Our target is a ParA family protein from Streptomyces. The site we are looking at is a mixed surface, made of helices, a short stretch of strand and the loops around them.

Here is the target sequence: MGKSTAEVDVYGMLKGGVGKTRIAMLAALRLATMEGEDVHYIDGDRVSQTGSDWYKDYQRQARAEGLAEFPVKVTRYPLEDLDDVVEELRTKHDRIIIDVGGGDPVVFSAALKFAKRLVVPIGADPSEVRRLRSTWKAAQIAAADSEVGGFDAWVLLSRTDHSTSLPGEYREMLTSGRDKKTGAELPVYPVLATEMRKRVSYQRAYGTVPKQGQYYDVPDVLREIGVLRSRSKGAN

And here is our starting design, a helical minibinder of 69 residues: MSEEEEKKERALEELERALRKYVEQRGPDEKKQLNHIAFQAQIQKGMEETGVTSEEVRELIERVVEEYR

Every structure and every change in binding that follows is a computational prediction, not an experimental observation. We compare each mutant with the parent sequence, meaning the best design so far.

## Mutant 1: R26I

We begin in the binder's first helix, where Arg26 forms a salt bridge with the target's Asp152. The predicted affinity conferred by R26I trails that of the parent sequence, so arginine stays. The mutant cannot be placed reliably on the target, but isoleucine has no charge to offer an aspartate, and the missing bridge is the likely cost.

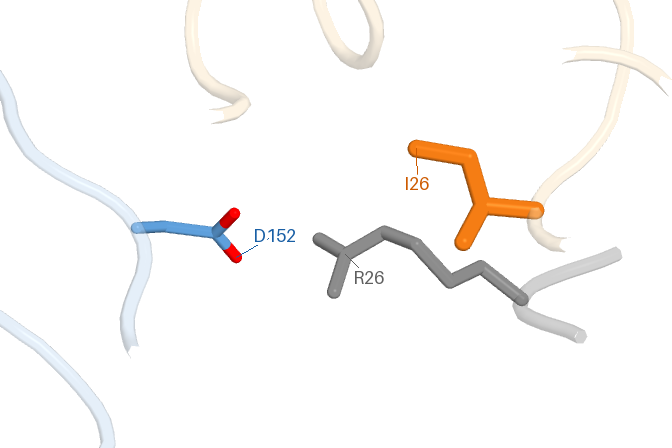
R26I beside target Asp152, with the old side chain in gray, the new one in orange and target residues in blue. Here and below, any dashes link polar atoms that lie close in one sampled model; only those that persist from model to model count as bonds in the text.

## Mutant 2: Q44V

Q44V takes us to the binder's third helix, where Gln44 only grazes the target's Gln140 and Pro187. The mutation compromises predicted affinity, and we set it aside. No dependable complex emerges, and such light contacts do not explain the loss. One possibility is that valine, which branches close to the backbone, suits the helix less well.

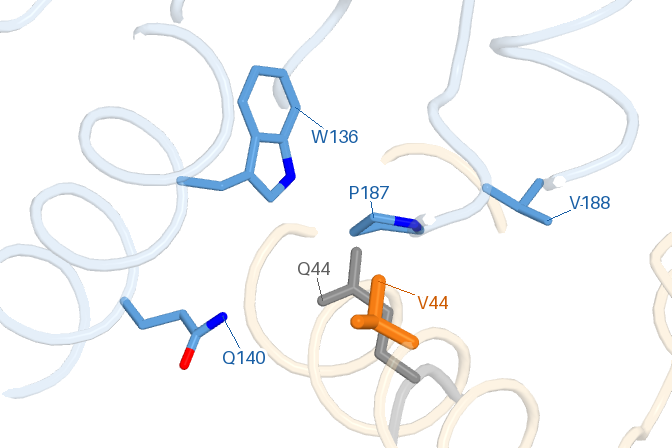
Q44V with target Trp136, Gln140, Pro187 and Val188.

## Mutant 3: R26N

R26N puts a polar side chain in place of the arginine that pairs with target Asp152. Computationally, this binder compares unfavorably with the parent sequence, and we keep Arg26. Its placement is uncertain, but asparagine is short and neutral, so polarity alone seems a poor substitute for reach and charge.

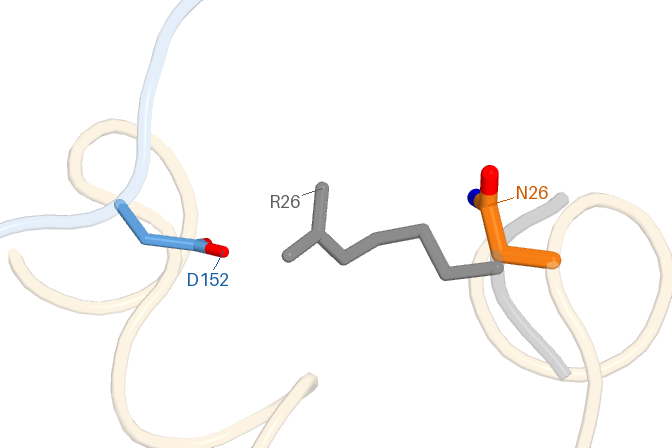
R26N beside target Asp152.

## Mutant 4: E48W

Farther along the third helix, the binder's Glu48 makes a salt bridge with target Arg133. If we introduce E48W, what we see is looser predicted binding, so the parent sequence stands. We get no trustworthy view of the tryptophan's contacts. Presumably a bulky, neutral ring does not make up for the lost charge pair.

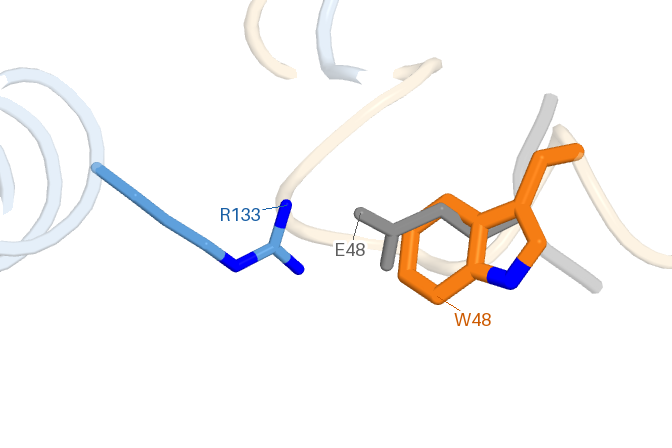
E48W laid onto the parent's pose, near target Arg133.

## Mutant 5: A38F

A38F places an aromatic ring on the third helix, where the binder's Ala38 has no steady contact with the target. The prediction is improved binding, and this mutant becomes the parent sequence.

Phe38 now rests against the target's Ala143, Gly149 and Gly150. Glycines leave the backbone exposed, and a flat ring can lie closely over such a surface. That added packing probably outweighs the contact lost between binder Gln40 and target Pro190.

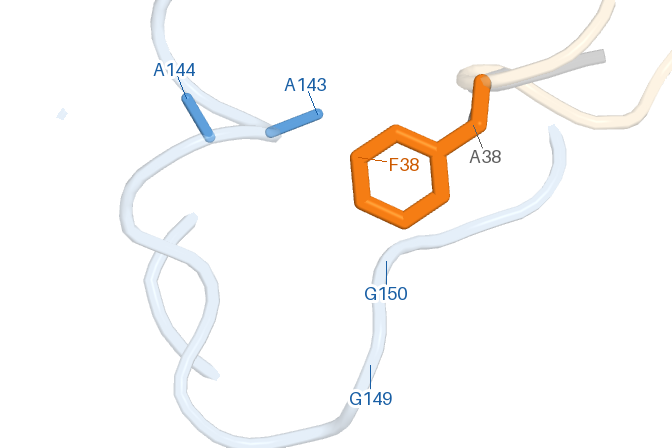
A38F with target Ala143, Ala144, Gly149 and Gly150.

## Mutant 6: I37L

Next door, I37L swaps one isomer for another. The binder's Ile37 nestles among target Ala139, Gln140, Ala143, Gly150 and Phe151, and its backbone hydrogen-bonds to that of Phe151. The modelled affinity with leucine falls far below that of the parent sequence, so we retain isoleucine. No convincing bound arrangement is found. Since the two residues match in size and differ in branching, we can infer that shape matters here.

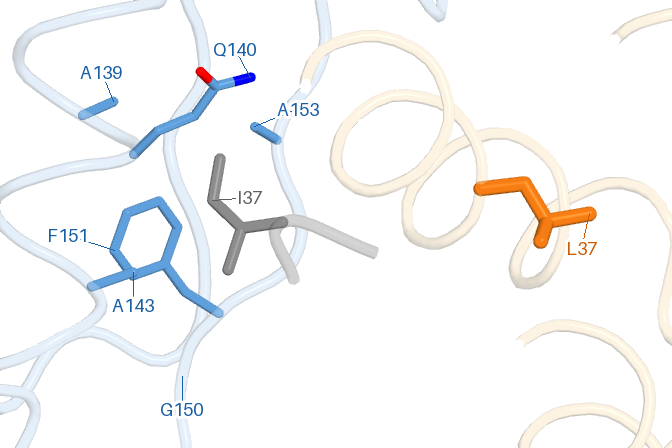
I37L laid onto the parent's pose, among target Ala139, Gln140, Ala143, Gly150 and Phe151.

## Mutant 7: M47K

With M47K we change a third-helix methionine that just brushes the target's Glu185 and Leu186. The mutation greatly boosts predicted affinity, and we carry it forward alongside A38F.

Lys47 forms a salt bridge with target Glu185 and a hydrogen bond to the backbone of target Leu186. Lysine is long and flexible like methionine, but its charged tip suits a carboxylate and a backbone carbonyl, which probably anchors this loop.

Other contacts shift too, and may contribute. Binder Ser54 trades a hydrogen bond to the target backbone at Ser176 for bonds at Gly177 and Leu186, and binder Gln40 settles against target Trp136. Meanwhile, binder Gln44 eases away from target Pro187, and binder Glu48 loses a salt bridge it had been making with target Lys137.

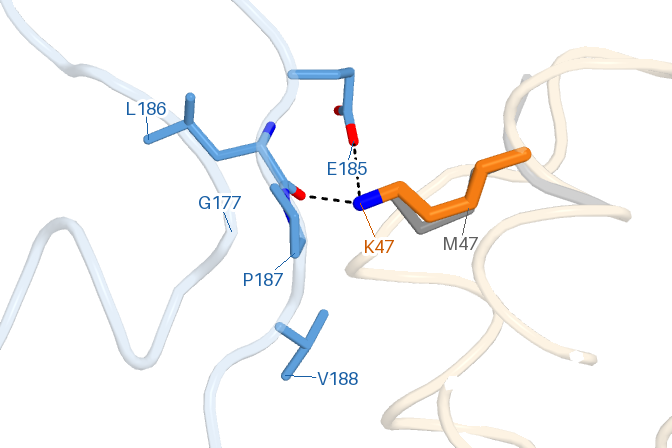
M47K with target Gly177, Glu185, Leu186, Pro187 and Val188.

## Mutant 8: K47S

K47S shortens that same lysine, the partner of target Glu185 and Leu186, to a serine. Computationally, the resulting binder compares very unfavorably with the parent sequence, and Lys47 stays. The complex is unresolved, but serine is uncharged and probably too short to reach the loop. Together with methionine, it suggests that this position wants both length and positive charge.

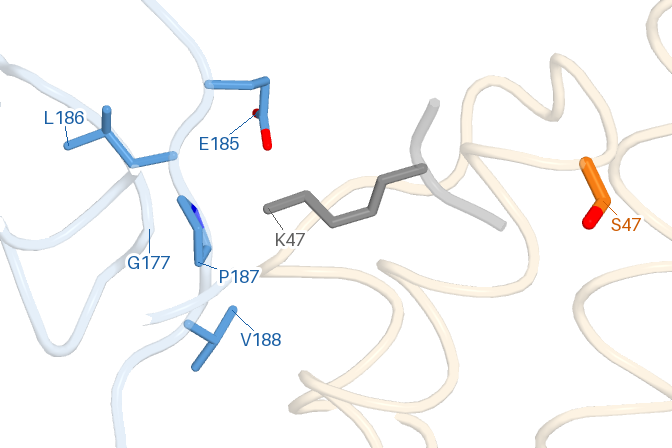
K47S laid onto the parent's pose, near target Gly177, Glu185 and Leu186.

## Mutant 9: Q44V

Now Q44V comes up again, in a binder carrying Phe38 and Lys47. Its Gln44 still makes only glancing contact with target Gln140 and Pro187. If we introduce valine here, we see much looser predicted binding, and we keep glutamine. Again there is no reliable structure, and the contacts offer little explanation. The gains elsewhere have not made this mutation tolerable.

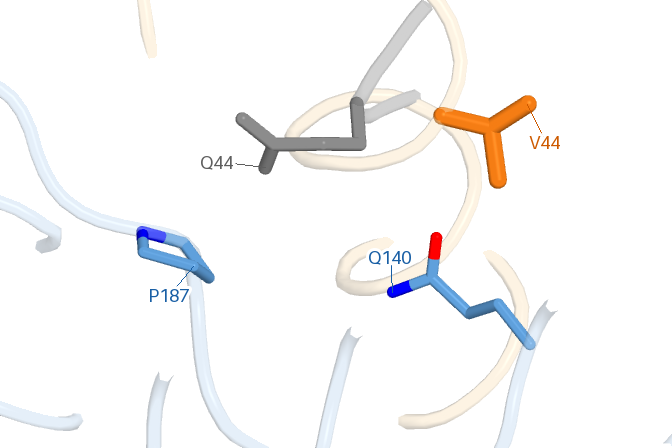
Q44V laid onto the parent's pose, beside target Gln140 and Pro187.

## Mutant 10: F38L

F38L replaces the ring lying over target Ala143, Gly149 and Gly150 with a branched hydrophobic side chain. The prediction is greatly weakened binding, so Phe38 remains. We cannot say where leucine sits. Since phenylalanine also does better than alanine, a broad, flat face may be what this patch rewards.

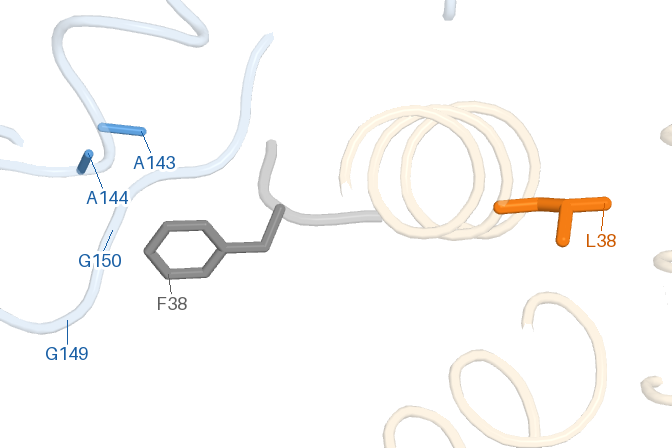
F38L laid onto the parent's pose, with target Ala143, Ala144, Gly149 and Gly150.

## Mutant 11: S54K

S54K moves us to the binder's fourth helix. Ser54 sits against target Gly177 and hydrogen-bonds with target Glu185 and the backbones of Gly177 and Leu186. The predicted affinity conferred by lysine trails far behind that of the parent sequence, and we drop it. Its binding geometry is uncertain. Although a target glutamate is nearby, a long side chain probably crowds this close approach while giving up the hydroxyl's bonds.

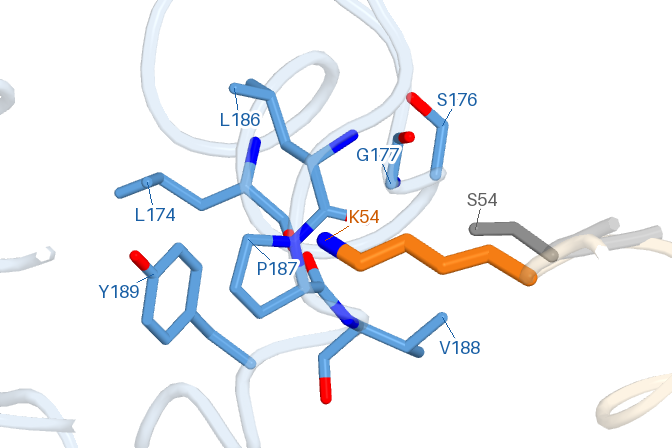
S54K laid onto the parent's pose, near target Ser176, Gly177, Leu186, Pro187 and Val188.

## Mutant 12: R58S

One helical turn along, R58S shortens an arginine that leans on target Ser176 and hydrogen-bonds to its backbone. The mutation severely compromises computed affinity, so we hold on to Arg58. No clear placement emerges, but serine likely cannot span the gap that arginine crosses.

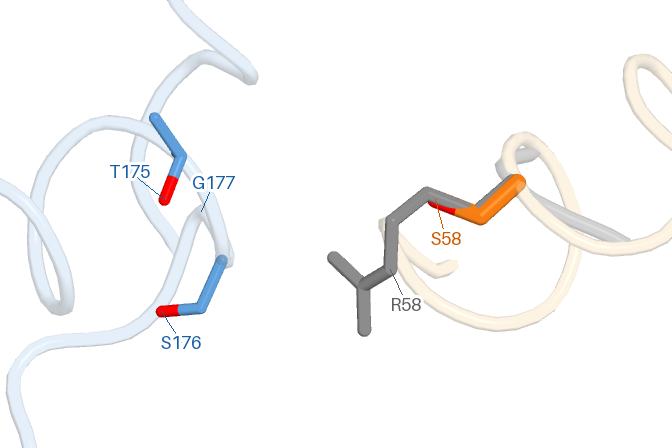
R58S laid onto the parent's pose, with target Thr175, Ser176 and Gly177.

## Mutant 13: R26Q

R26Q returns us to the salt bridge with target Asp152, this time with a longer amide. Computationally, this binder fares far worse than the parent sequence, which stays as it is. The bound structure is again in doubt. Isoleucine, asparagine and glutamine all lack positive charge, which is the simplest reading of their shared outcome.

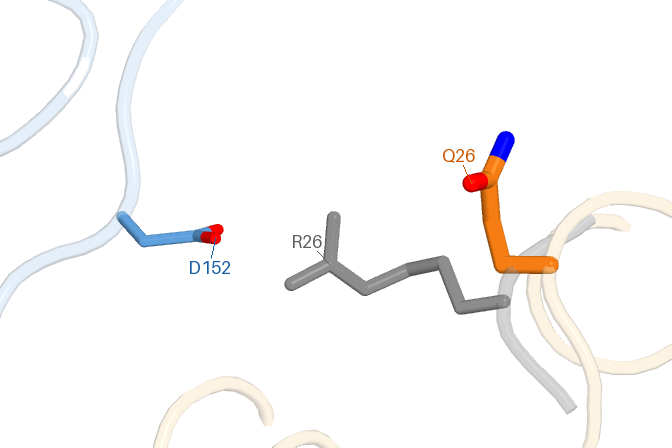
R26Q laid onto the parent's pose, beside target Asp152.

## Mutant 14: A41I

Back on the third helix, the binder's Ala41 is tucked against target Gln140. If we introduce A41I, we see far looser modelled binding, so alanine stays. We have no firm contacts for the isoleucine, but its bulk plausibly pushes the binder and target helices apart.

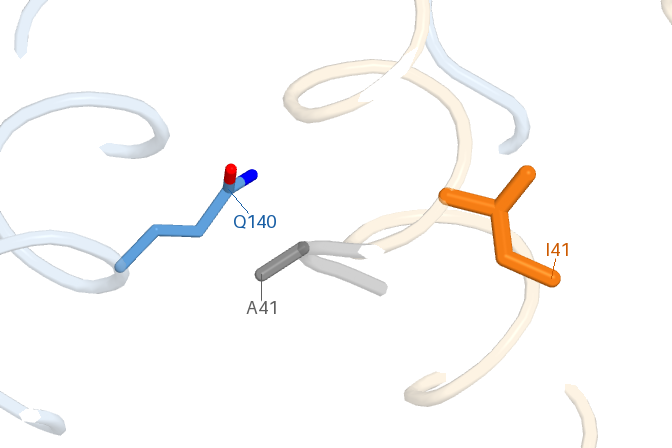
A41I laid onto the parent's pose, beside target Gln140.

## Mutant 15: S54G

S54G removes the side chain from the serine that bonds with target Gly177, Glu185 and Leu186. The prediction is much weaker binding than the parent sequence, and we keep Ser54. This mutant has no well-defined position on the target. Glycine cannot crowd anything, so the loss it shares with lysine points toward the missing hydroxyl, though it may also loosen the helix.

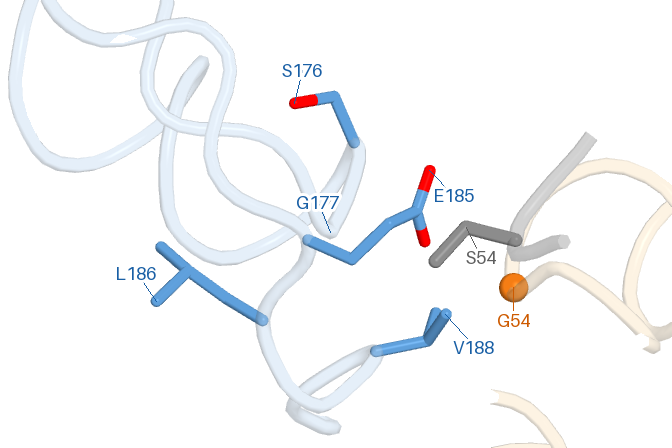
S54G laid onto the parent's pose, with target Ser176, Gly177, Glu185, Leu186 and Val188.

## Mutant 16: I37V

I37V keeps the branching of Ile37 but trims a carbon from the side chain held among target Ala139, Gln140, Ala143, Gly150 and Phe151. The expected affinity falls far short of the parent's, so isoleucine remains. The new contacts are uncertain, but valine probably underfills a space that leucine fits with a different shape.

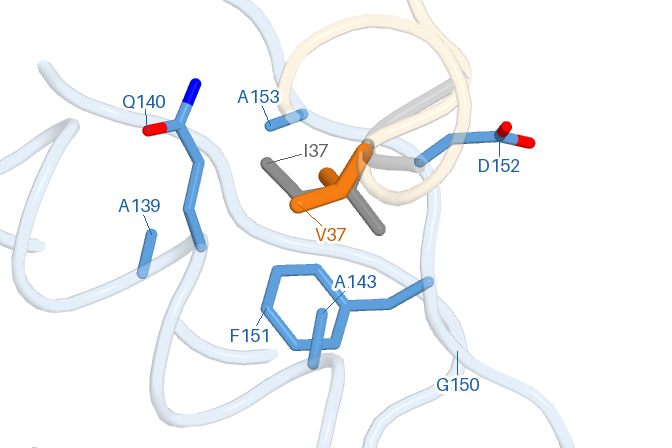
I37V among target Ala139, Gln140, Ala143, Gly150 and Phe151.

## Mutant 17: N35S

N35S lies in the binder's second helix. Asn35 rests against target Asp152, Trp154 and Pro190, and shares a backbone hydrogen bond with target Ala153. The mutation boosts predicted affinity and joins the parent sequence.

Ser35 preserves those contacts and adds a hydrogen bond to target Asp152. Nearby, binder Lys31 now lies against target Pro190 and Val191 and bonds to the Val191 backbone. A small hydroxyl donor is a natural partner for aspartate, and it may also let this helix settle closer.

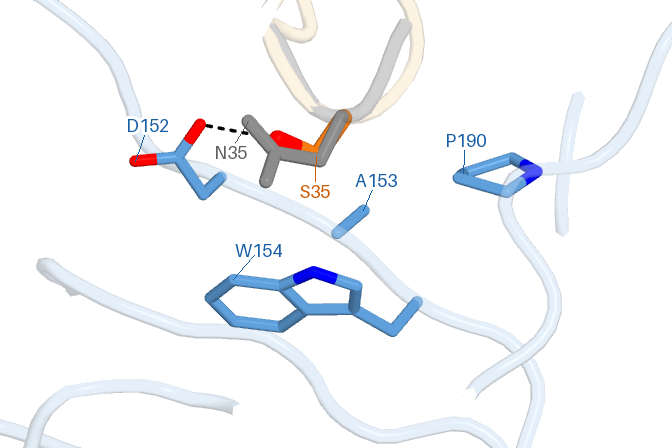
N35S with target Asp152, Ala153, Trp154 and Pro190.

## Mutant 18: Q44N

Q44N keeps the amide but shortens the side chain that skims target Gln140 and Pro187. Computationally, this binder compares unfavorably with the parent sequence, so Gln44 stays.

Asn44 makes only faint contact with target Gln140, Pro187 and Val188. Elsewhere, the backbone of binder His36 gains a hydrogen bond to target Asp152, and binder Gln40 meets target Pro190, but binder Lys31 loses its hold on target Pro190 and Val191. The cost may therefore be indirect, through a shift in how the binder sits.

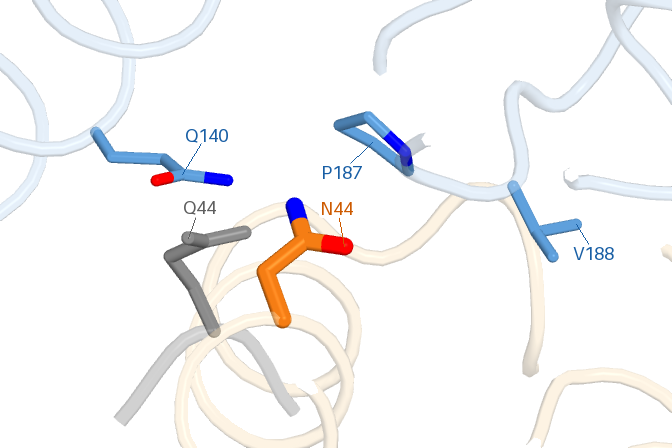
Q44N with target Gln140, Pro187 and Val188.

## What this target wants

The best design overall carries N35S, A38F and M47K. It is predicted to bind far better than the starting design, and its interface is modelled with confidence.

Here is its sequence: MSEEEEKKERALEELERALRKYVEQRGPDEKKQLSHIFFQAQIQKGKEETGVTSEEVRELIERVVEEYR

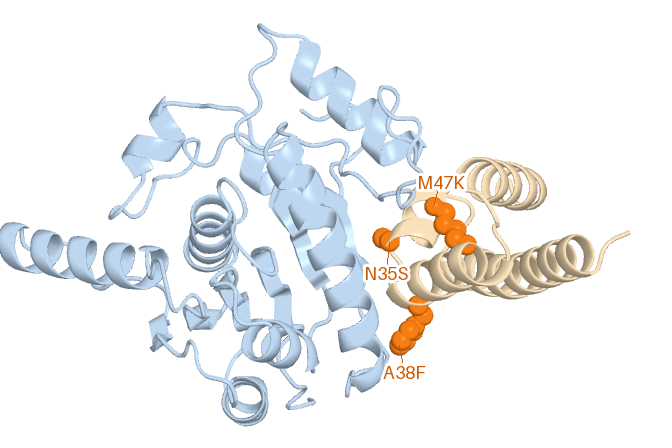
The whole final complex, with the target in pale blue, the binder in pale orange and the side chains changed by N35S, A38F and M47K as orange spheres.

So what do the predictions favor? First comes a closely fitted hydrophobic patch on the binder's third helix: isoleucine at 37 between the target's helix and Phe151, a flat aromatic ring at 38 over the target's glycines, and a small alanine at 41 against target Gln140.

Around that patch, they favor polar side chains of suitable length. On one side, binder Arg26 and Ser35 engage target Asp152. On the other, binder Lys47 and Ser54 hold target Glu185 and the nearby backbone, while binder Arg58 reaches target Ser176 and Val188. The binder's Lys31, Leu34 and Gln40 also make contact, though no mutation tests them.

The predictions argue against removing the positive charges at binder positions 26, 47 and 58, reshaping Ile37, exchanging Phe38 for leucine, enlarging Ala41 or giving up the Ser54 hydroxyl. Tryptophan at 48 is also disfavored, at least in the starting design. And they favor keeping the binder's Gln44 over valine or asparagine, a reminder that a residue with little contact is not necessarily free to change.